# Reading side-chain changes in a minibinder against ComFB

The target is the competence protein ComFB from Eubacteriales, and the sequence used here may cover just one domain of it. Its binding site is mostly helical, with exposed leucines set among charged and polar side chains.

Target sequence: MSRFKEQQKGKNMNTYHNVMETLVLQMLDEMWDTLDCCKCEKCKMDIIACTLNQLHPKYVVTKEGELYARLCELNNEHEIEIVIALTKAIKVVKDNPKHDE

Starting binder, 74 residues: SPLFSKAELKEFRRQAKRISKRYGYNFEEGIEPPEDEEVSRRGTREFLEYVKSNPLSRFYKRLLIDQLEFMLSQ

Folding the sequences together gives this model.
């Protein structure tokens, strides 16, 4: 949770947000300690970015829109898509880490 | 985390729709809460209680409860 934080909401005049960021961060948080990969901040960010670039974004503006988008992701096909994207990203970063800078 | 059965998901969506109509939300489009803040908060609280009692996977419960509690904290 605290190690996987979203962009702060409600502070910005343009408070739009991609719900897929929330979903990816929460799923990664659930599995993080069991992953066999480098856990440095660079690798973590590369995994997140690579995962998000494989998924269709879902932008929302309001707290009610956020709830609705989370409800829409309650199906087997959407969860599987996120897991597949995350698994691919972890493999890519594990095979070619870019963390030395 | 176990996935939903089709029957469980259908029932969950039906209850979400029932609560949204009762309190004037449009959860299907995610656009407008009731203008009355007290009505809006009652709807949010009723939905939160439903989610807490529903046999959802831990992943989906965390996602929904976190957002519903955030909405009630506003």
């Amino acid at each position: 949770m605290s190690r996987f934080k979203e962009q702060q909401k409600g502070k910005n005049m343009n408070t739009y947000h991609n719900v897929m960021e929330t979903l990816v961060l929460q799923m990664l948080d659930e599995m993080w300690d069991t992953l066999d990969c480098c856990k440095c901040e660079k690798c973590k960010m590369d995994i997140i970015a690579c995962t998000l670039n494989q998924l269709h974004p879902k932008y929302v503006v309001t707290k009610e829109g956020e709830l609705y988008a989370r409800l829409c992701e309650l199906n087997n096909e959407h969860e599987i898509e996120i897991v597949i994207a995350l698994t691919k990203a972890i493999k890519v970063v594990k095979d070619n880490p870019k963390h030395d800078e | 985390s176990p996935l939903f059965s089709k029957a469980e998901l259908k029932e969950f969506r039906r209850q979400a729709k029932r609560i949204s109509k009762r309190y004037g939300y449009n959860f299907e489009e995610g656009i407008e809460p009731p203008e009355d803040e007290e009505v809006s908060r009652r709807g949010t609280r009723e939905f939160l209680e439903y989610v807490k009692s529903n046999p959802l996977s831990r992943f989906y419960k965390r996602l929904l409860i976190d957002q519903l509690e955030f909405m009630l904290s506003q």

Every structure here is predicted, and every binding outcome is computed from those models rather than measured.

At the start, binder helix 3 runs from target Q26 and M27 to target K63, L67 and R70. Binder helix 1 covers target L71, L74 and N75, while helix 2 contributes F47. Each round alters the reference, meaning the best design so far, and is judged against it.

## Round 1: S1H + F70D

It would seem that S1H + F70D leaves predicted affinity for the target far lower. In the reference, binder S1 at the chain's tip grazes target E79, and F70 in helix 3 grazes target K63. The variant cannot be placed reliably on the target, so there are no new contacts to read. Such light original contacts do not explain so large a drop. The starting design remains the reference.

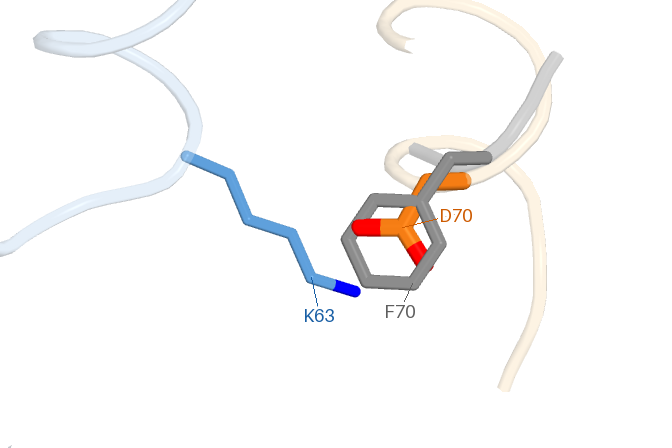
F70D beside target K63, with the old side chain in gray, the new one in orange and the target in blue. In every panel, a dashed line is a polar contact in that particular model; only those that persist from model to model count as bonds in the text.

## Round 2: L3H + K17F

Adding L3H + K17F to the binder should make modelled binding tighter. Binder loop residue L3 rests against target N76 and E79; histidine stays against E79 and hydrogen-bonds to it. In helix 1, K17 has no lasting partner, whereas F17 lies against target Y68, ring on ring.

Binder I31 also gains contact with target G65 and Y68, and binder F59 with target E30, although binder Y60 loses its bond to the backbone of target E73. Either change could account for the gain, and both enter the reference.

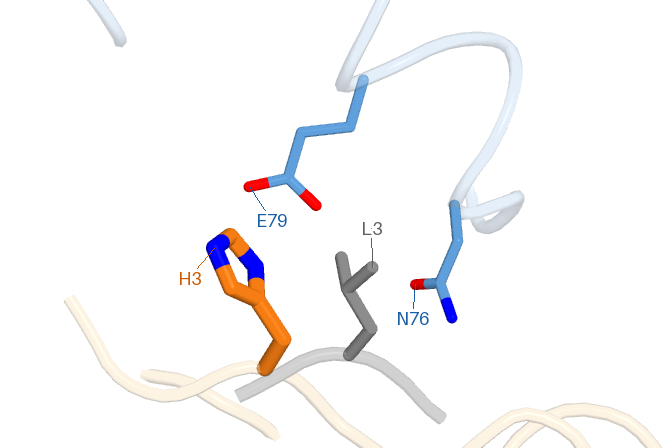
L3H with target N76 and E79.

## Round 3: D66E + F70E

If the binder undergoes D66E + F70E, its complex with the target is predicted to form far less readily. These helix 3 residues originally make only glancing contacts, D66 with target R70 and F70 with target G10 and K63. The variant has no trustworthy bound arrangement. An acid again replaces the ring at binder position 70, which may be unfavorable despite the nearby lysine, but D66E could also be responsible. Neither change is kept.

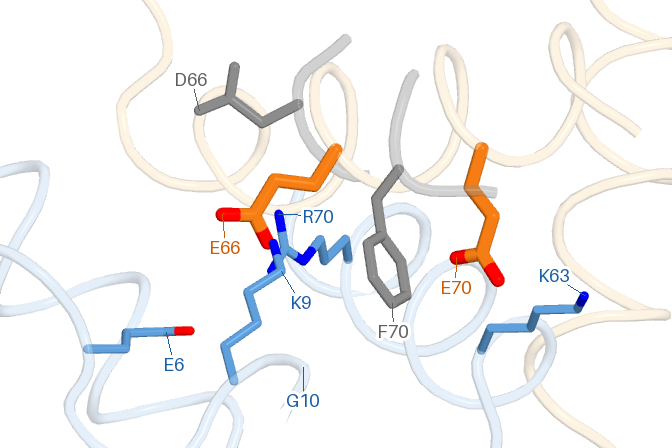
D66E + F70E laid onto the reference pose, near target E6, K9, G10, K63 and R70.

## Round 4: F47L

The computed verdict on F47L is improved binding. Binder F47, in helix 2, presses against target L67 and L71, while the smaller leucine only brushes L67. Meanwhile, binder R13 gains packing against target L74. Less direct contact would not by itself explain a gain; perhaps removing the bulky ring lets the neighboring helices settle better. F47L is carried forward.

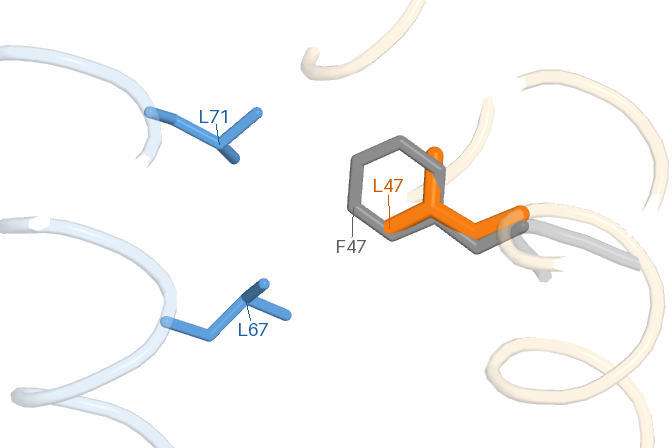
F47L facing target L67 and L71.

## Round 5: F17N + R58I

For the F17N + R58I variant, predicted binding shows a large loss relative to the reference. Binder F17 by now covers both target Y68 and L71, and the small, polar asparagine holds neither. In helix 3, isoleucine gives up the faint contact of R58 with target E30.

Binder R13 also loses its packing on target L74, and binder F59 its backbone bond to target Q26. New hydrogen bonds from binder H3 and F4 do not compensate. Losing the aromatic cover is a plausible cause, though it is not tested alone. The reference stands.

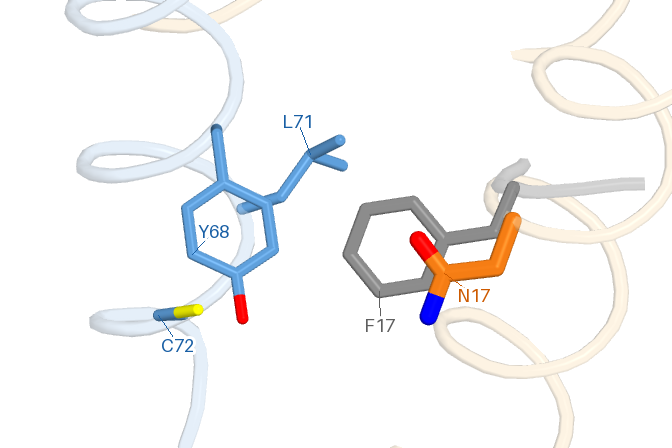
F17N near target Y68, L71 and C72.

## Round 6: F59Y + Q67L

With F59Y + Q67L, the binder is expected to bind the target far less avidly. Both positions lie in helix 3. Binder F59 sits against target Q26, M27 and E30. Binder Q67 lies along target E66, L67 and R70 and hydrogen-bonds to the backbone of target K63.

The variant yields no dependable pose. A leucine side chain cannot make that bond, and tyrosine's hydroxyl may fit poorly, so either change could contribute. Both are dropped.

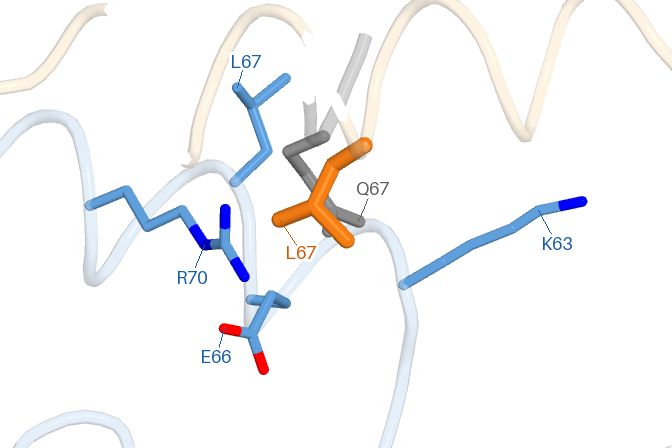
Q67L superimposed on the reference pose, among target K63, E66, L67 and R70.

## Round 7: S40A + T44I

It would seem that S40A + T44I leaves computed affinity higher. Neither original helix 2 residue steadily touches the target. Binder A40 stays clear too, while I44 just reaches target L67, and binder Y60 gains a hydrogen bond to the backbone of target N75.

Alanine favors a helix more than serine does, and isoleucine suits a leucine neighbor better than threonine does. The benefit may therefore mix a steadier fold with a little nonpolar contact. Both changes join the reference.

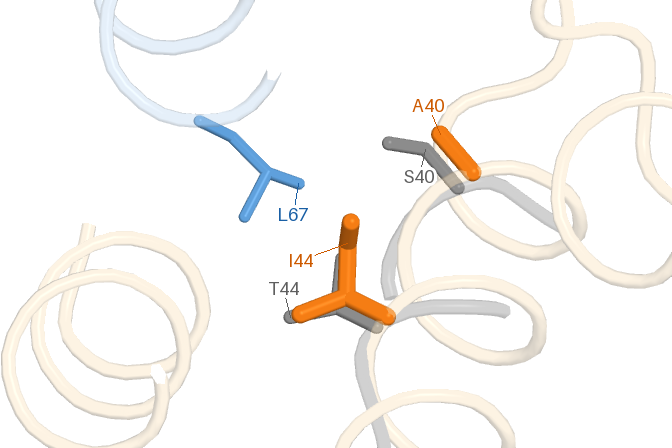
S40A + T44I with target L67.

## Round 8: F17K + F59R

If the binder undergoes F17K + F59R, the modelled complex forms much less readily. The pair removes the helix 1 ring that covers target Y68 and L71, along with the helix 3 ring beside target Q26, M27 and E30. No reliable placement emerges. Flexible, charged side chains are probably poor substitutes on these surfaces, even with target E30 available to the arginine. The reference keeps both phenylalanines.

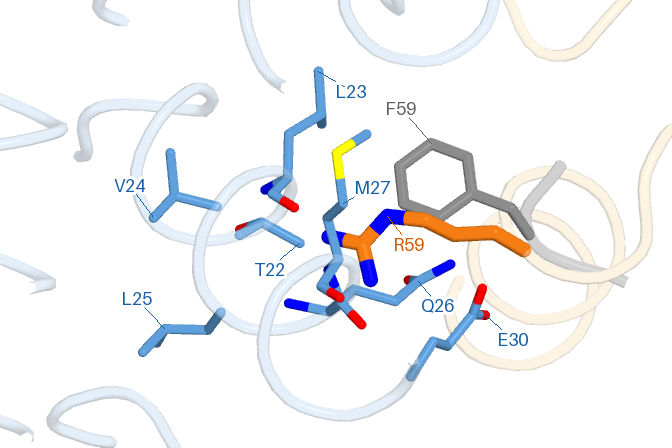
F59R laid onto the reference pose, near target L23, Q26, M27 and E30.

## Round 9: F59H + F70N

The predicted verdict on F59H + F70N is greatly reduced binding. Binder H59 merely skims target E30, without phenylalanine's packing on target Q26 and M27 or the backbone bond to Q26. Binder N70 loses the slight contact with target K63, and binder Y60 its bond to target N75.

A smaller, more polar ring seems insufficient at position 59. However, position 70 again turns polar too, so the blame cannot be divided. The pair is set aside.

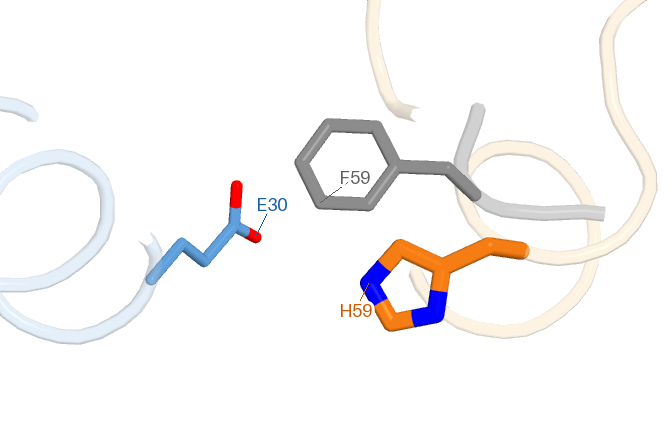
F59H beside target E30, with the old binder laid onto the new pose.

## Round 10: P33Y

For the P33Y variant, predicted binding is about level with the reference. Proline and tyrosine at this binder loop position both lean on target E64, while binder I31 loses contact with target G65. The larger side chain finds no additional partner, which suggests that extra bulk offers little here. The reference retains proline.

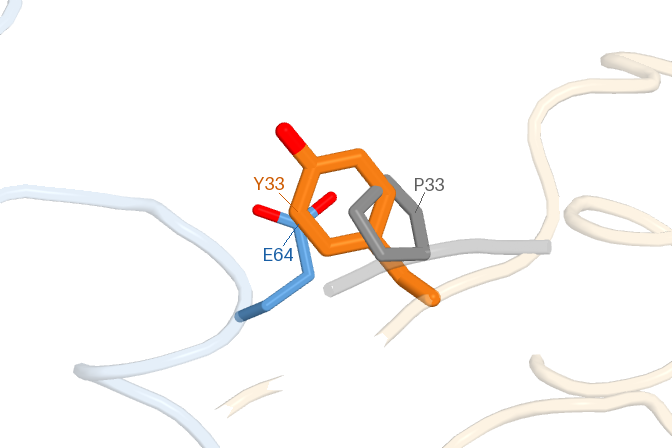
P33Y next to target E64.

## Round 11: R62M + Q67H

With R62M + Q67H, the binder may well bind less avidly, according to the prediction. In helix 3, binder R62 lies against target Q26 and forms a salt bridge with target D29. Neutral methionine loses the bridge and hardly reaches Q26. Binder H67, in contrast, preserves glutamine's packing and its bond to the backbone of target K63.

Binder R58 gains a salt bridge with target E30, while binder F59 loses its backbone bond to target Q26. The missing D29 bridge is a reasonable suspect, though histidine may carry its own cost. Neither change is adopted.

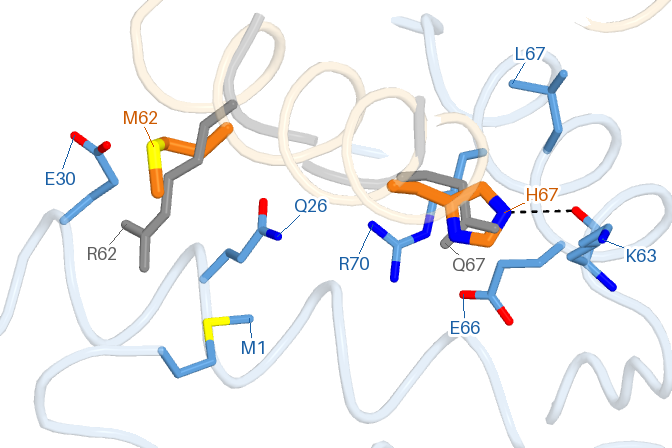
R62M + Q67H with target Q26, E30, K63, E66, L67 and R70.

## Round 12: Q67E

It would seem that Q67E leaves expected affinity far lower. The variant has no convincing bound pose, and this time a single helix 3 change is responsible. Glutamate has nearly the shape of glutamine but lacks its amide hydrogens, so it cannot donate a hydrogen bond to the backbone of target K63. It would also bring negative charge near target E66. Both effects probably matter, and the reference keeps Q67.

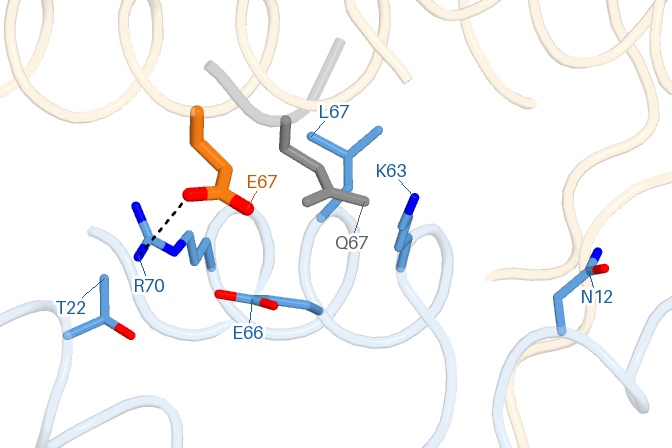
Q67E near target K63, E66, L67 and R70.

## Round 13: R13M

Adding R13M to the binder should make predicted binding weaker. Binder R13, in helix 1, lies across target L71 and L74 and hydrogen-bonds to the L74 backbone. Methionine keeps only the L71 contact, and new packing between binder L63 and target Q26 does not make up the difference. Arginine appears to do two jobs, covering leucines with its stem and bonding through its tip. It stays in the reference.

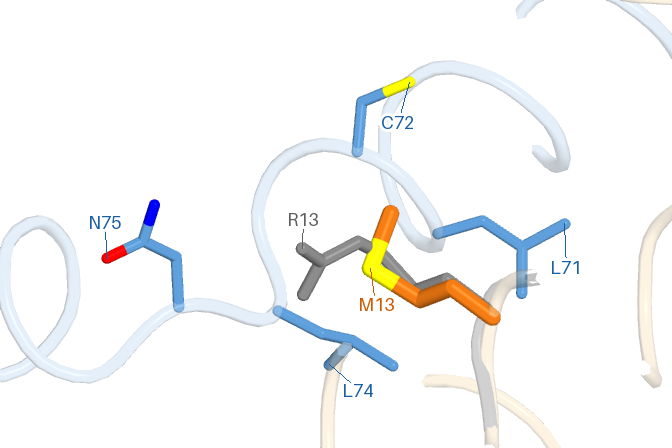
R13M beside target L71, C72, L74 and N75.

## Round 14: L9F + R13P

If the binder undergoes L9F + R13P, its complex is expected to form far less readily. In helix 1, binder L9 fits against target L74, which the larger phenylalanine only grazes. Binder P13 touches target N75 but loses arginine's hold on target L71 and L74, including the backbone bond. Binder F27 also leaves target E64.

Proline may distort the helix, which would fit a steeper drop than with methionine, though L9F could share responsibility. The reference is unchanged.

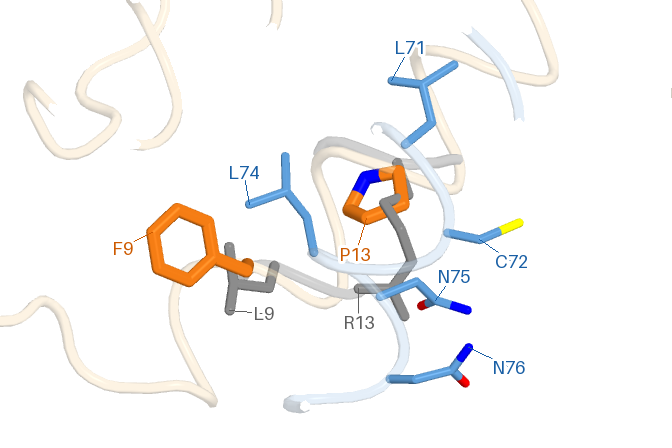
L9F + R13P with target L71, L74, N75 and N76.

## Round 15: K6A + S20L

The modelled verdict on K6A + S20L is improved binding. In helix 1, binder K6 forms a salt bridge with target E77, whereas alanine just brushes target N76. Binder S20 has no regular partner, but leucine lightly touches target L67 and L71. Binder L47 now packs against target L67, while binder F27 loses contact with target E64.

Better cover of the target leucines, or a more stable helix, may outweigh the lost bridge. Both changes are carried forward, with their separate effects unknown.

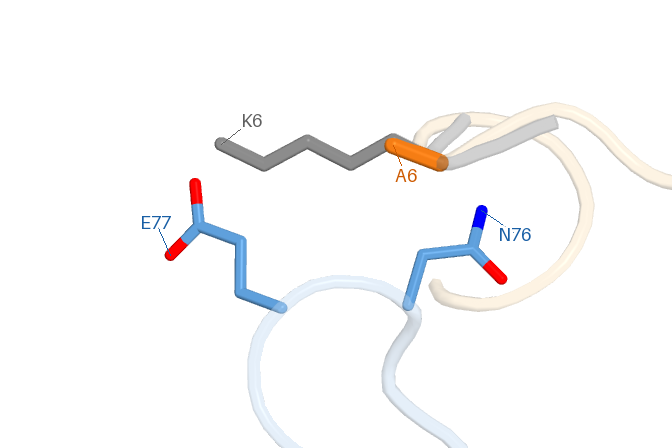
K6A near target N76 and E77.

## Round 16: Q67I + L68A

For the Q67I + L68A variant, computed binding falls far below the reference. No credible bound arrangement is found. In helix 3, isoleucine cannot reproduce glutamine's bond to the backbone of target K63, and alanine removes most of the side chain that binder L68 lays against target L67. Either loss could contribute, and the pair is discarded.

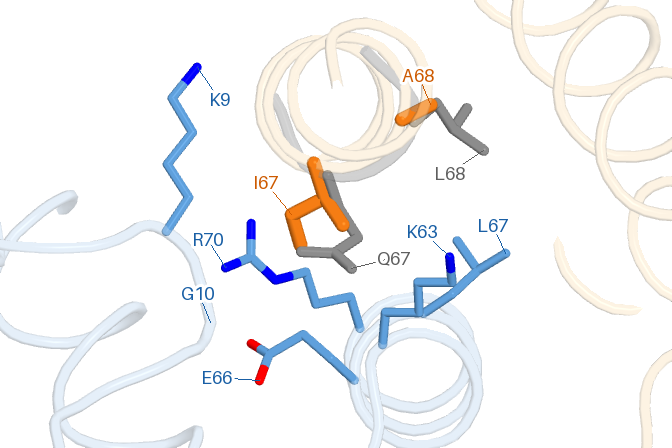
Q67I + L68A overlaid on the reference pose, near target K63, E66, L67 and R70.

## The best-ranked design

The reference from round 15 is the overall best. It carries L3H + K6A + K17F + S20L + S40A + T44I + F47L and is predicted to bind far better than the start, with a confidently modelled interface.

Final sequence: SPHFSAAELKEFRRQAFRILKRYGYNFEEGIEPPEDEEVARRGIRELLEYVKSNPLSRFYKRLLIDQLEFMLSQ

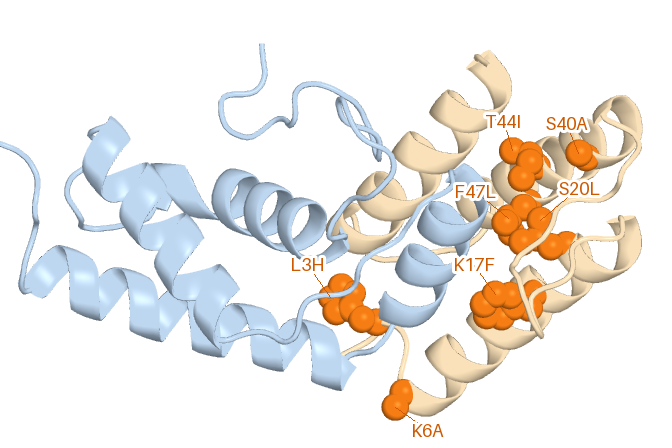
The whole final complex, with the target in pale blue, the binder in pale orange and side chains that differ from the start as orange spheres.

## What ComFB wants from a binder

The predictions favor nonpolar cover over target L67, Y68, L71 and L74. Binder L9, F12, F17, F27, I31, L47, L64, L68 and M71 supply it. Fit seems to matter more than size: leucine outranks phenylalanine at binder position 47, and tyrosine adds nothing at 33. An aromatic ring at 17 and aliphatic side chains at 20 and 44 belong to favored pairs. So does H3, although it is not among the final contacts.

They also favor hydrogen bonds to the target's backbone. The clearest cases are binder Q67, which reaches target K63, and binder R13, which reaches target L74; replacing either alone lowers predicted binding. Binder Y60 similarly bonds to target N75. Around target L23 to E30, the favored design uses the ring of F59, the aliphatic L63 and the positive R62, which pairs with target D29.

The predictions argue against glutamate at binder position 67 and methionine at 13. With less certainty, because the changes come in pairs, they disfavor aliphatic residues at 67, proline at 13, a neutral residue at 62, and polar or charged replacements for binder F17, F59 and F70.